User: The target is gas vesicle protein GvpG from Brockia lithotrophica: MDAGTSDSIFYVRELLARFGARIYLGKRQWELEWMEEELDELFESGLILREEYLKAKRILSRELRELAHTSDVSESPAEGE

The starting nanobody, numbered sequentially: EVQLVESGGGLVQTGGSLRLSCTASGSILSFFLMGWYRQVPGTQYELVAGIYRSGRIFYEDSVKGRFTISRDNAKNTLYLQMNSLKPEDTGMYYCAGYYAVSPLSSWGQGTQVTVSS

Here is the predicted structure of the unmutated complex.
């Protein structure tokens, strides 16, 4: 996606969607952690490439750090409020 | 499909403890994630604790330090130890299990926890 519509989390969502992964946990932090666990399972099973796995893990780590930082400064993530 | 049955609920005073059990009809390691939800009638379900197959555990903030999730794989049982109970913890508690890369889930019928003042 270009700069106006680029969303790195969309990369992870699309990767997981290829395998039908969906869950409702009620909190964005838990859903991001679910995505990490799903990625680990897919990689260990040989279903995704190492490059795909490493890219997705970096994106999720960043999203989790940003979520924690936004909460610390009393500002909610735009979509996950 | 693995079936789940909860037990251990009851009436307890504020400050008391209860231990919930969730016994599975098969291996609990067939679930990618197991967790405990609770609901006060007329409200949405609230996930209070979860444990991944990997062993990673998480808790809802209001129960951290008071509730402990654990499992016994040999007995195919998931536990929720609830200490320092408050009236706000009152609700129907459900055990749930989710399969990896699947929309499928298993839920028990629930066990009532009532915390009196």
């Amino acid at each position: 996606m270009d700069a106006g519509t680029s969303d790195s989390i969309f990369y992870v969502r699309e990767l997981l969607a290829r395998f039908g992964a969906r869950i409702y946990l009620g909190k964005r932090q838990w859903e991001l952690e679910w995505m990490e666990e799903e990625l680990d399972e897919l990689f260990e099973s040989g279903l995704i490439l190492r490059e795909e796995y490493l890219k997705a893990k970096r994106i999720l780590s960043r999203e989790l750090r940003e979520l924690a930082h936004t909460s610390d400064v009393s500002e909610s993530p735009a979509e996950g409020e | 499909e693995v079936q789940l049955v909860e037990s251990g609920g009851g009436l307890v005073q504020t400050g008391g403890s209860l231990r919930l059990s969730c016994t599975a009809s098969g291996s609990i390691l067939s679930f990618f994630l197991m967790g405990w939800y609770r609901q006060v009638p007329g409200t949405q379900y609230e996930l209070v604790a979860g444990i991944y197959r990997s062993g990673r555990i998480f808790y809802e903030d209001s129960v951290k330090g008071r509730f402990t999730i654990s499992r016994d794989n040999a007995k195919n049982t998931l536990y929720l130890q609830m200490n320092s109970l408050k009236p706000e913890d009152t609700g129907m508690y459900y055990c749930a299990g989710y399969y990896a890369v699947s929309p499928l889930s298993s839920w028990g019928q629930g066990t009532q926890v009532t915390v009196s003042s």

Model: All structures and effects described here come from computational predictions, not measurements.

User: What does Y98K do to the nanobody?

Model: Predicted affinity falls. Tyr98, in CDR3, rests against the target's Ile23 and Trp34, while the mutant cannot be placed reliably. Lysine probably makes a poor substitute for a ring on this hydrophobic patch.

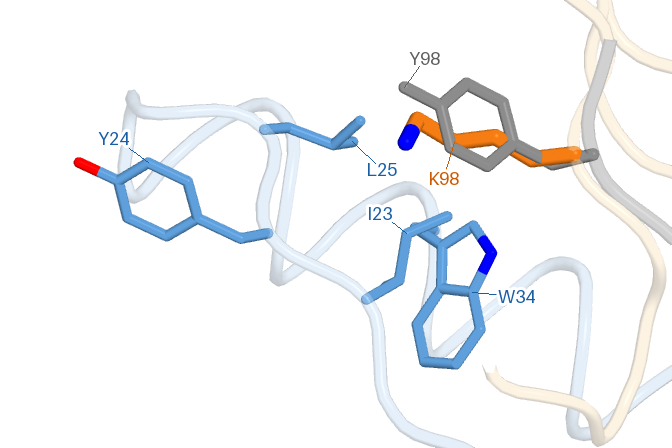
Y98K near the target's Ile23 and Trp34, with the old side chain gray, the new one orange and target residues blue. The close-ups each come from a single predicted structure, whose polar contacts are dashed; the text goes by what most predictions agree on, which may be fewer bonds.

User: And Y52R, in CDR2?

Model: It is expected to reduce affinity. Tyr52 hydrogen-bonds to the backbone of the target's Trp34 and lies against Trp34 and Glu37. Arginine leaves the binding mode uncertain, suggesting that a positive charge cannot replace tyrosine's fit, even beside a glutamate.

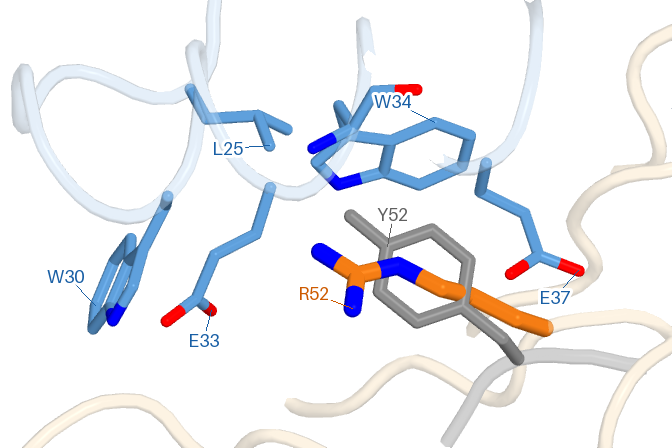
Y52R with the target's Trp34 and Glu37.

User: What about F32Y together with F58N?

Model: The pair is predicted to weaken binding. Phe32, in CDR1, covers the target's Trp34, Glu37, Glu38 and Glu41, and Phe58, in CDR2, meets its Trp30. Both edits add polarity, but neither can be singled out, and the mutant's placement is unclear.

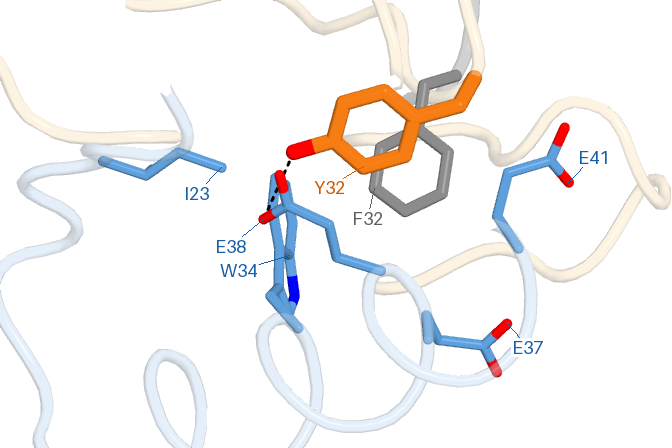
F32Y beside the target's Trp34, Glu37, Glu38 and Glu41.

User: How does A100S fare in CDR3?

Model: Predicted affinity rises sharply, making this mutant the current lead. Ala100 only grazes the target's Glu38 and Glu41, whereas serine hydrogen-bonds to Glu38. That hydroxyl-carboxylate pairing plausibly outweighs the contacts that the binder's Leu33 and Tyr98 lose with Trp34. The binder's Arg56 also shifts its packing from Glu37 to Glu33.

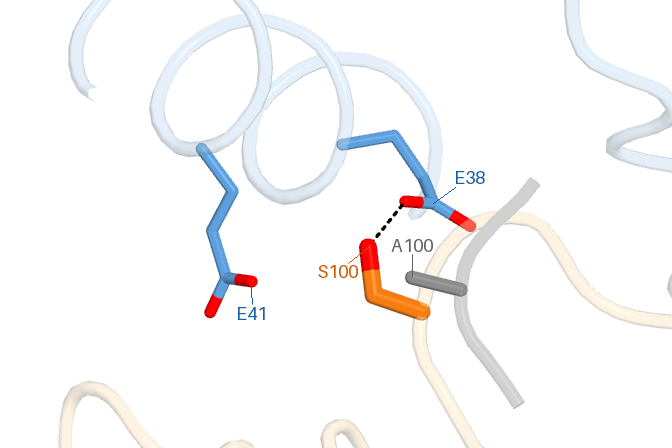
A100S with the target's Glu38 and Glu41.

User: What happens with S54K in CDR2?

Model: Binding is predicted to weaken relative to the current lead. Ser54's hydrogen bond to the target's Glu37 gives way to a salt bridge with Glu44, and the binder's Tyr37 gains a hydrogen bond to the target's Tyr24 backbone. The short serine link may be worth more than a flexible lysine's ion pair.

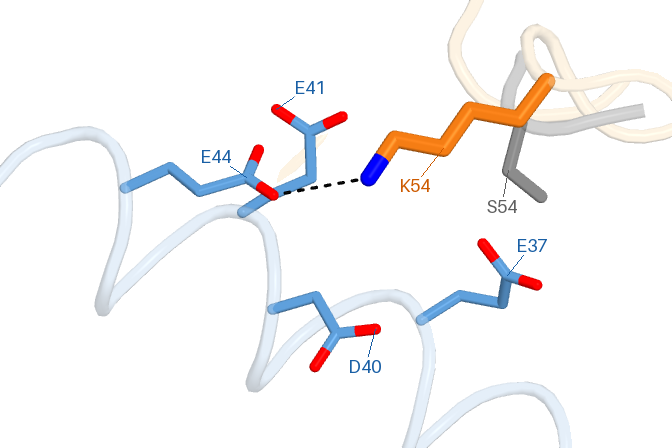
S54K near the target's Glu37 and Glu44.

User: And F32Y combined with S54R?

Model: Expected affinity drops steeply, and no dependable arrangement emerges. The edits replace the phenylalanine against the target's Trp34 and nearby glutamates, and the serine bonded to Glu37. Either or both could be responsible.

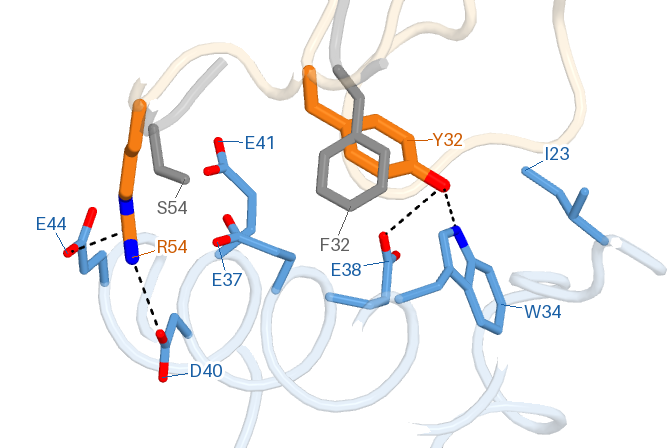
F32Y and S54R with the target's Trp34, Glu37, Glu38 and Glu41.

User: What does Y52H do?

Model: It is predicted to weaken binding greatly, leaving the complex ill-defined. Like arginine, histidine probably cannot reproduce both Tyr52's hydrogen bond to the target's Trp34 backbone and its broad contact with Trp34 and Glu37.

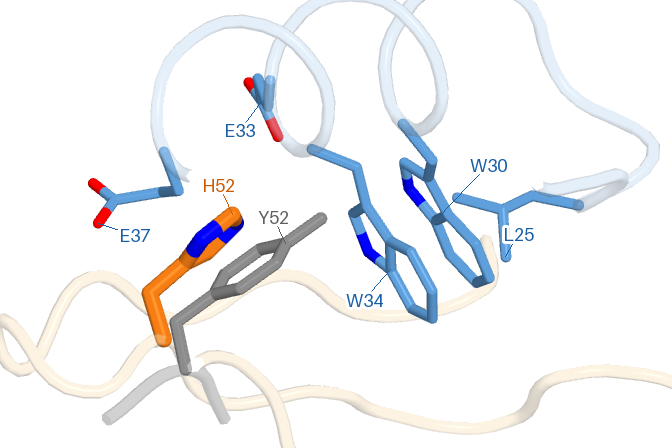
Y52H beside the target's Trp34 and Glu37.

User: How about F32L alone?

Model: This edit is expected to enhance affinity, and it joins A100S in the current lead. Leucine keeps phenylalanine's contacts with the target's Glu37 and Glu38 but gives up Trp34 and Glu41. The binder's Ser100 now reaches Glu41, while its Val101 leaves Phe19. A smaller nonpolar side chain may let CDR3 settle against the acidic helix.

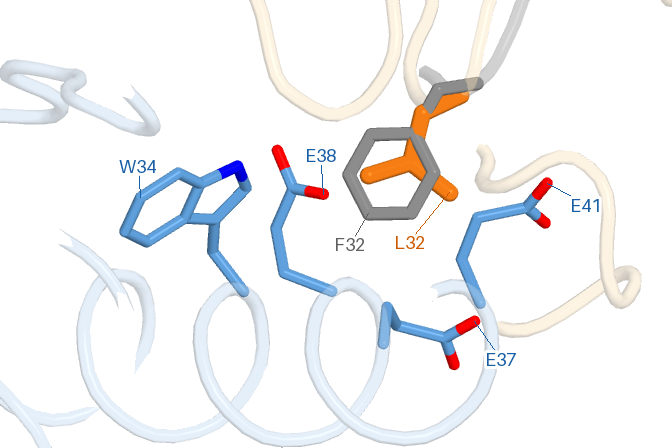
F32L with the target's Trp34, Glu37, Glu38 and Glu41.

User: And L32H from there?

Model: Predicted affinity falls a long way. Histidine retains leucine's contacts with the target's Glu37 and Glu38, adds Glu41 and hydrogen-bonds to Glu38, although the binder's Arg56 loses Glu33. These contacts do not explain so large a decline. Burying a polar ring may be costly here.

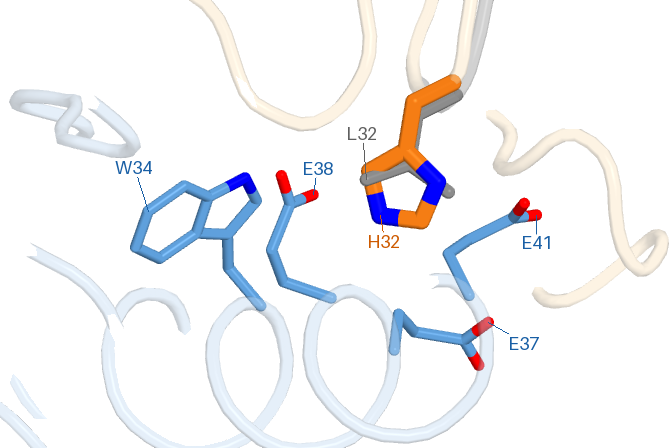
L32H near the target's Glu37, Glu38 and Glu41.

User: What about Y99W in CDR3?

Model: Predicted affinity is essentially unchanged, so the current lead stands. Either ring merely brushes the target's Glu38, which probably leaves the extra bulk little to do. The binder's Val101 regains Phe19 without evident benefit.

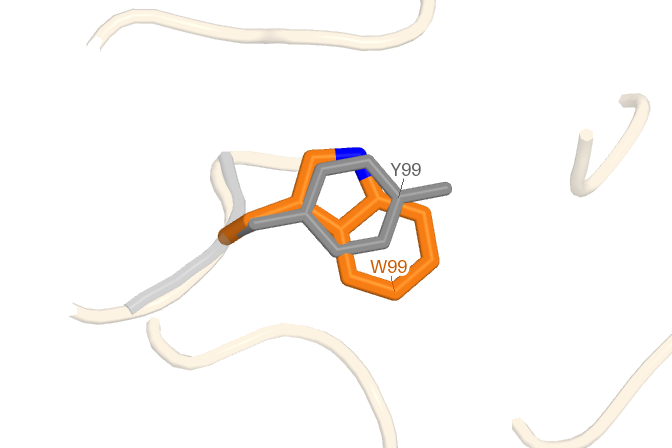
Y99W, with no target residue close enough to be drawn.

User: What is the effect of F58Y?

Model: A large reduction in affinity is expected. Phe58 sits against the target's Trp30, and one added hydroxyl makes the docking uncertain. The site may lack room for that group or a suitable polar partner.

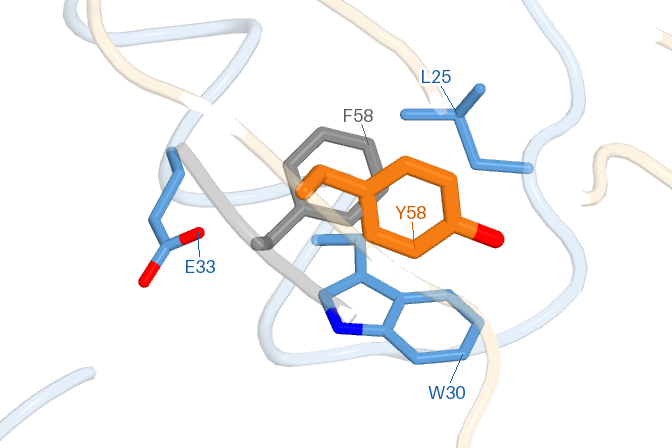
F58Y with the target's Leu25, Trp30 and Glu33.

User: And L33R with R56L?

Model: Together they are predicted to weaken binding severely, with no trustworthy placement. Leu33, in CDR1, touches the target's Leu25, while Arg56, in CDR2, lies against Glu33 and forms salt bridges with Glu36 and Glu37. The mutant puts charge at a hydrophobic contact and removes it from an acidic one, and either could hurt.

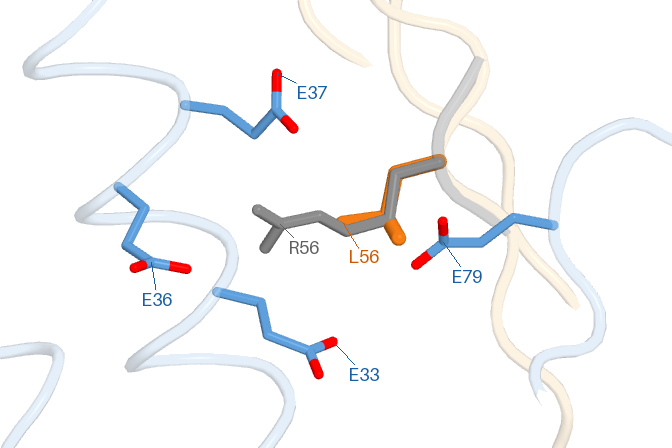
R56L, laid onto the earlier design's pose, near the target's Glu33, Glu36 and Glu37.

User: How does F58T compare?

Model: Predicted affinity declines. Threonine keeps phenylalanine's contact with the target's Trp30 and adds a hydrogen bond to it. Elsewhere, the binder's Leu47 loses Leu25, and its Leu32 takes over Glu41 from Ser100. Given the tyrosine result too, Trp30 seems to prefer a purely nonpolar ring.

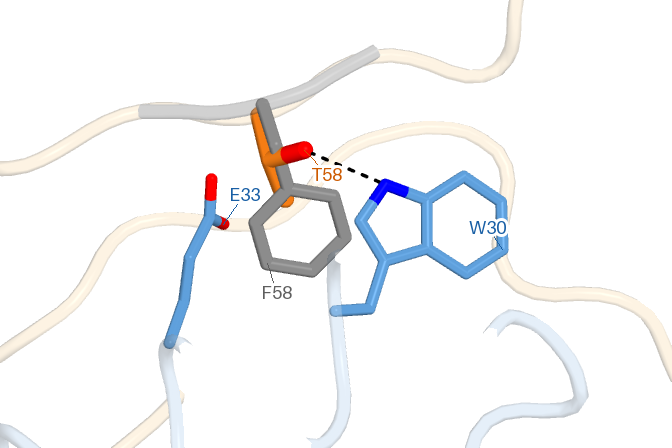
F58T beside the target's Trp30 and Glu33.

User: What do R53K and V101G do together?

Model: They are predicted to strengthen binding, and both enter the current lead. In CDR2, Lys53 preserves arginine's salt bridge with the target's Glu41. In CDR3, Gly101 keeps valine's backbone hydrogen bond to Glu38 but loses Leu42, and the binder's Pro103 now meets Gly20. Glycine may let the loop reseat, though neither edit can be credited alone.

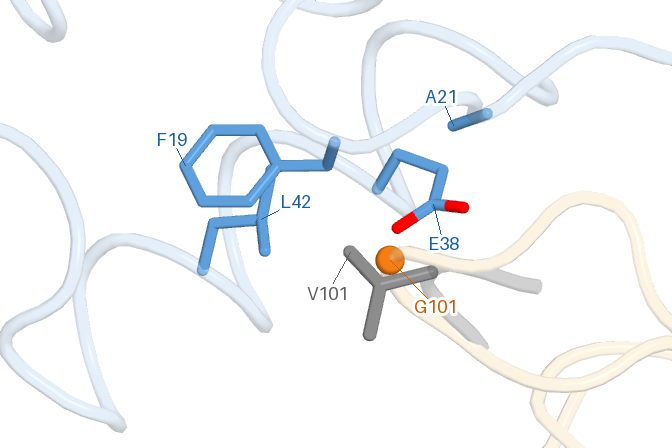
V101G with the target's Phe19, Glu38 and Leu42.

User: What about L32K plus L33I?

Model: Expected affinity falls sharply, and the mutant's position on the target is unresolved. The original leucines contact the target's Glu37 and Glu38, and its Leu25, respectively. Lysine may disrupt a nonpolar fit, or isoleucine's branching may sit badly, but their effects cannot be separated.

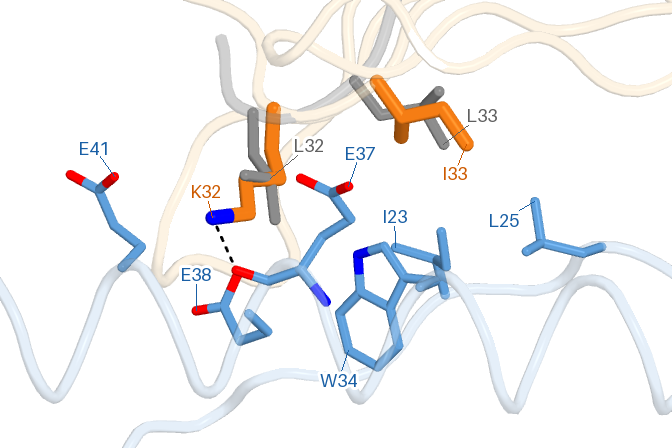
L32K and L33I near the target's Leu25, Glu37 and Glu38.

User: And R56K with P103K?

Model: This combination is expected to reduce affinity. Lys56 only skims the target's Glu36 and Glu37, losing arginine's salt bridges and its contact with Glu33. Lys103 trades proline's snug contact with Gly20 for a faint approach to Gly20 and Arg22, and the binder's Ser100 loses Glu41. Both sites loosen, so either edit may contribute.

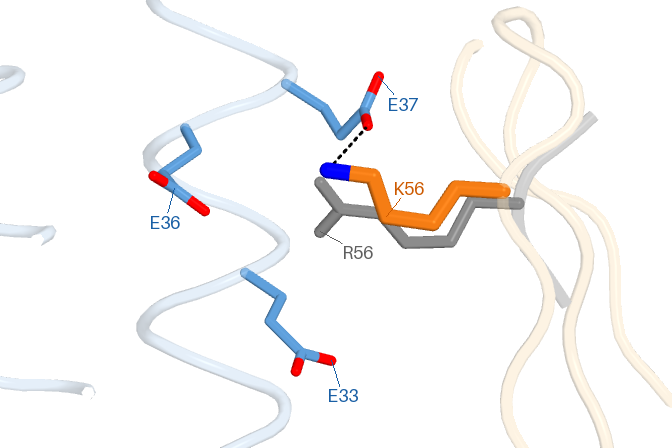
R56K with the target's Glu33, Glu36 and Glu37.

User: Which design is best overall, and what does this target want?

Model: The best carries F32L, R53K, A100S and V101G, with a confidently modelled interface and much higher predicted affinity than the start.

Its sequence is: EVQLVESGGGLVQTGGSLRLSCTASGSILSFLLMGWYRQVPGTQYELVAGIYKSGRIFYEDSVKGRFTISRDNAKNTLYLQMNSLKPEDTGMYYCAGYYSGSPLSSWGQGTQVTVSS

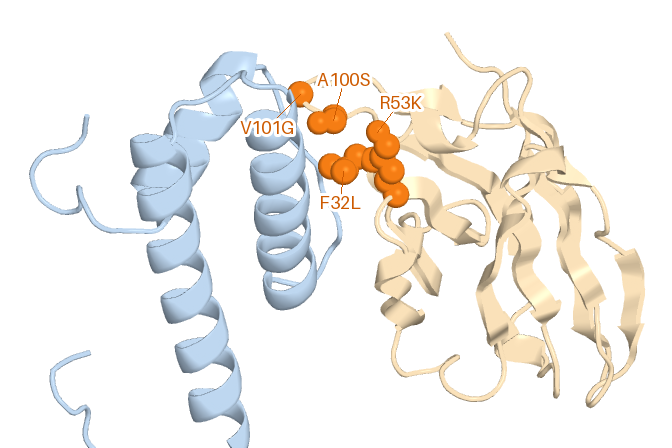
The final complex, with the target pale blue, the binder pale orange and side chains that differ from the start as orange spheres.

On the target's hydrophobic patch, the predictions favor keeping the binder's Tyr52 against Trp34, Phe58 against Trp30 and Tyr98 against Ile23. The binder's Leu33 and Leu47 cover Leu25, though neither is tested alone.

Along the acidic helix, they favor small hydroxyl side chains, with the binder's Ser100 bonding to Glu38 and Ser54 to Glu37, and a compact, nonpolar leucine at 32. The best design also pairs its Lys53 with Glu41 and Arg56 with Glu36 and Glu37, while Gly101 reaches Glu38 through its backbone.

The predictions argue against replacing the aromatics at 52, 58 and 98, putting histidine at 32, or adding positive charge simply because glutamates are near. Side-chain fit appears to matter more than an extra polar contact.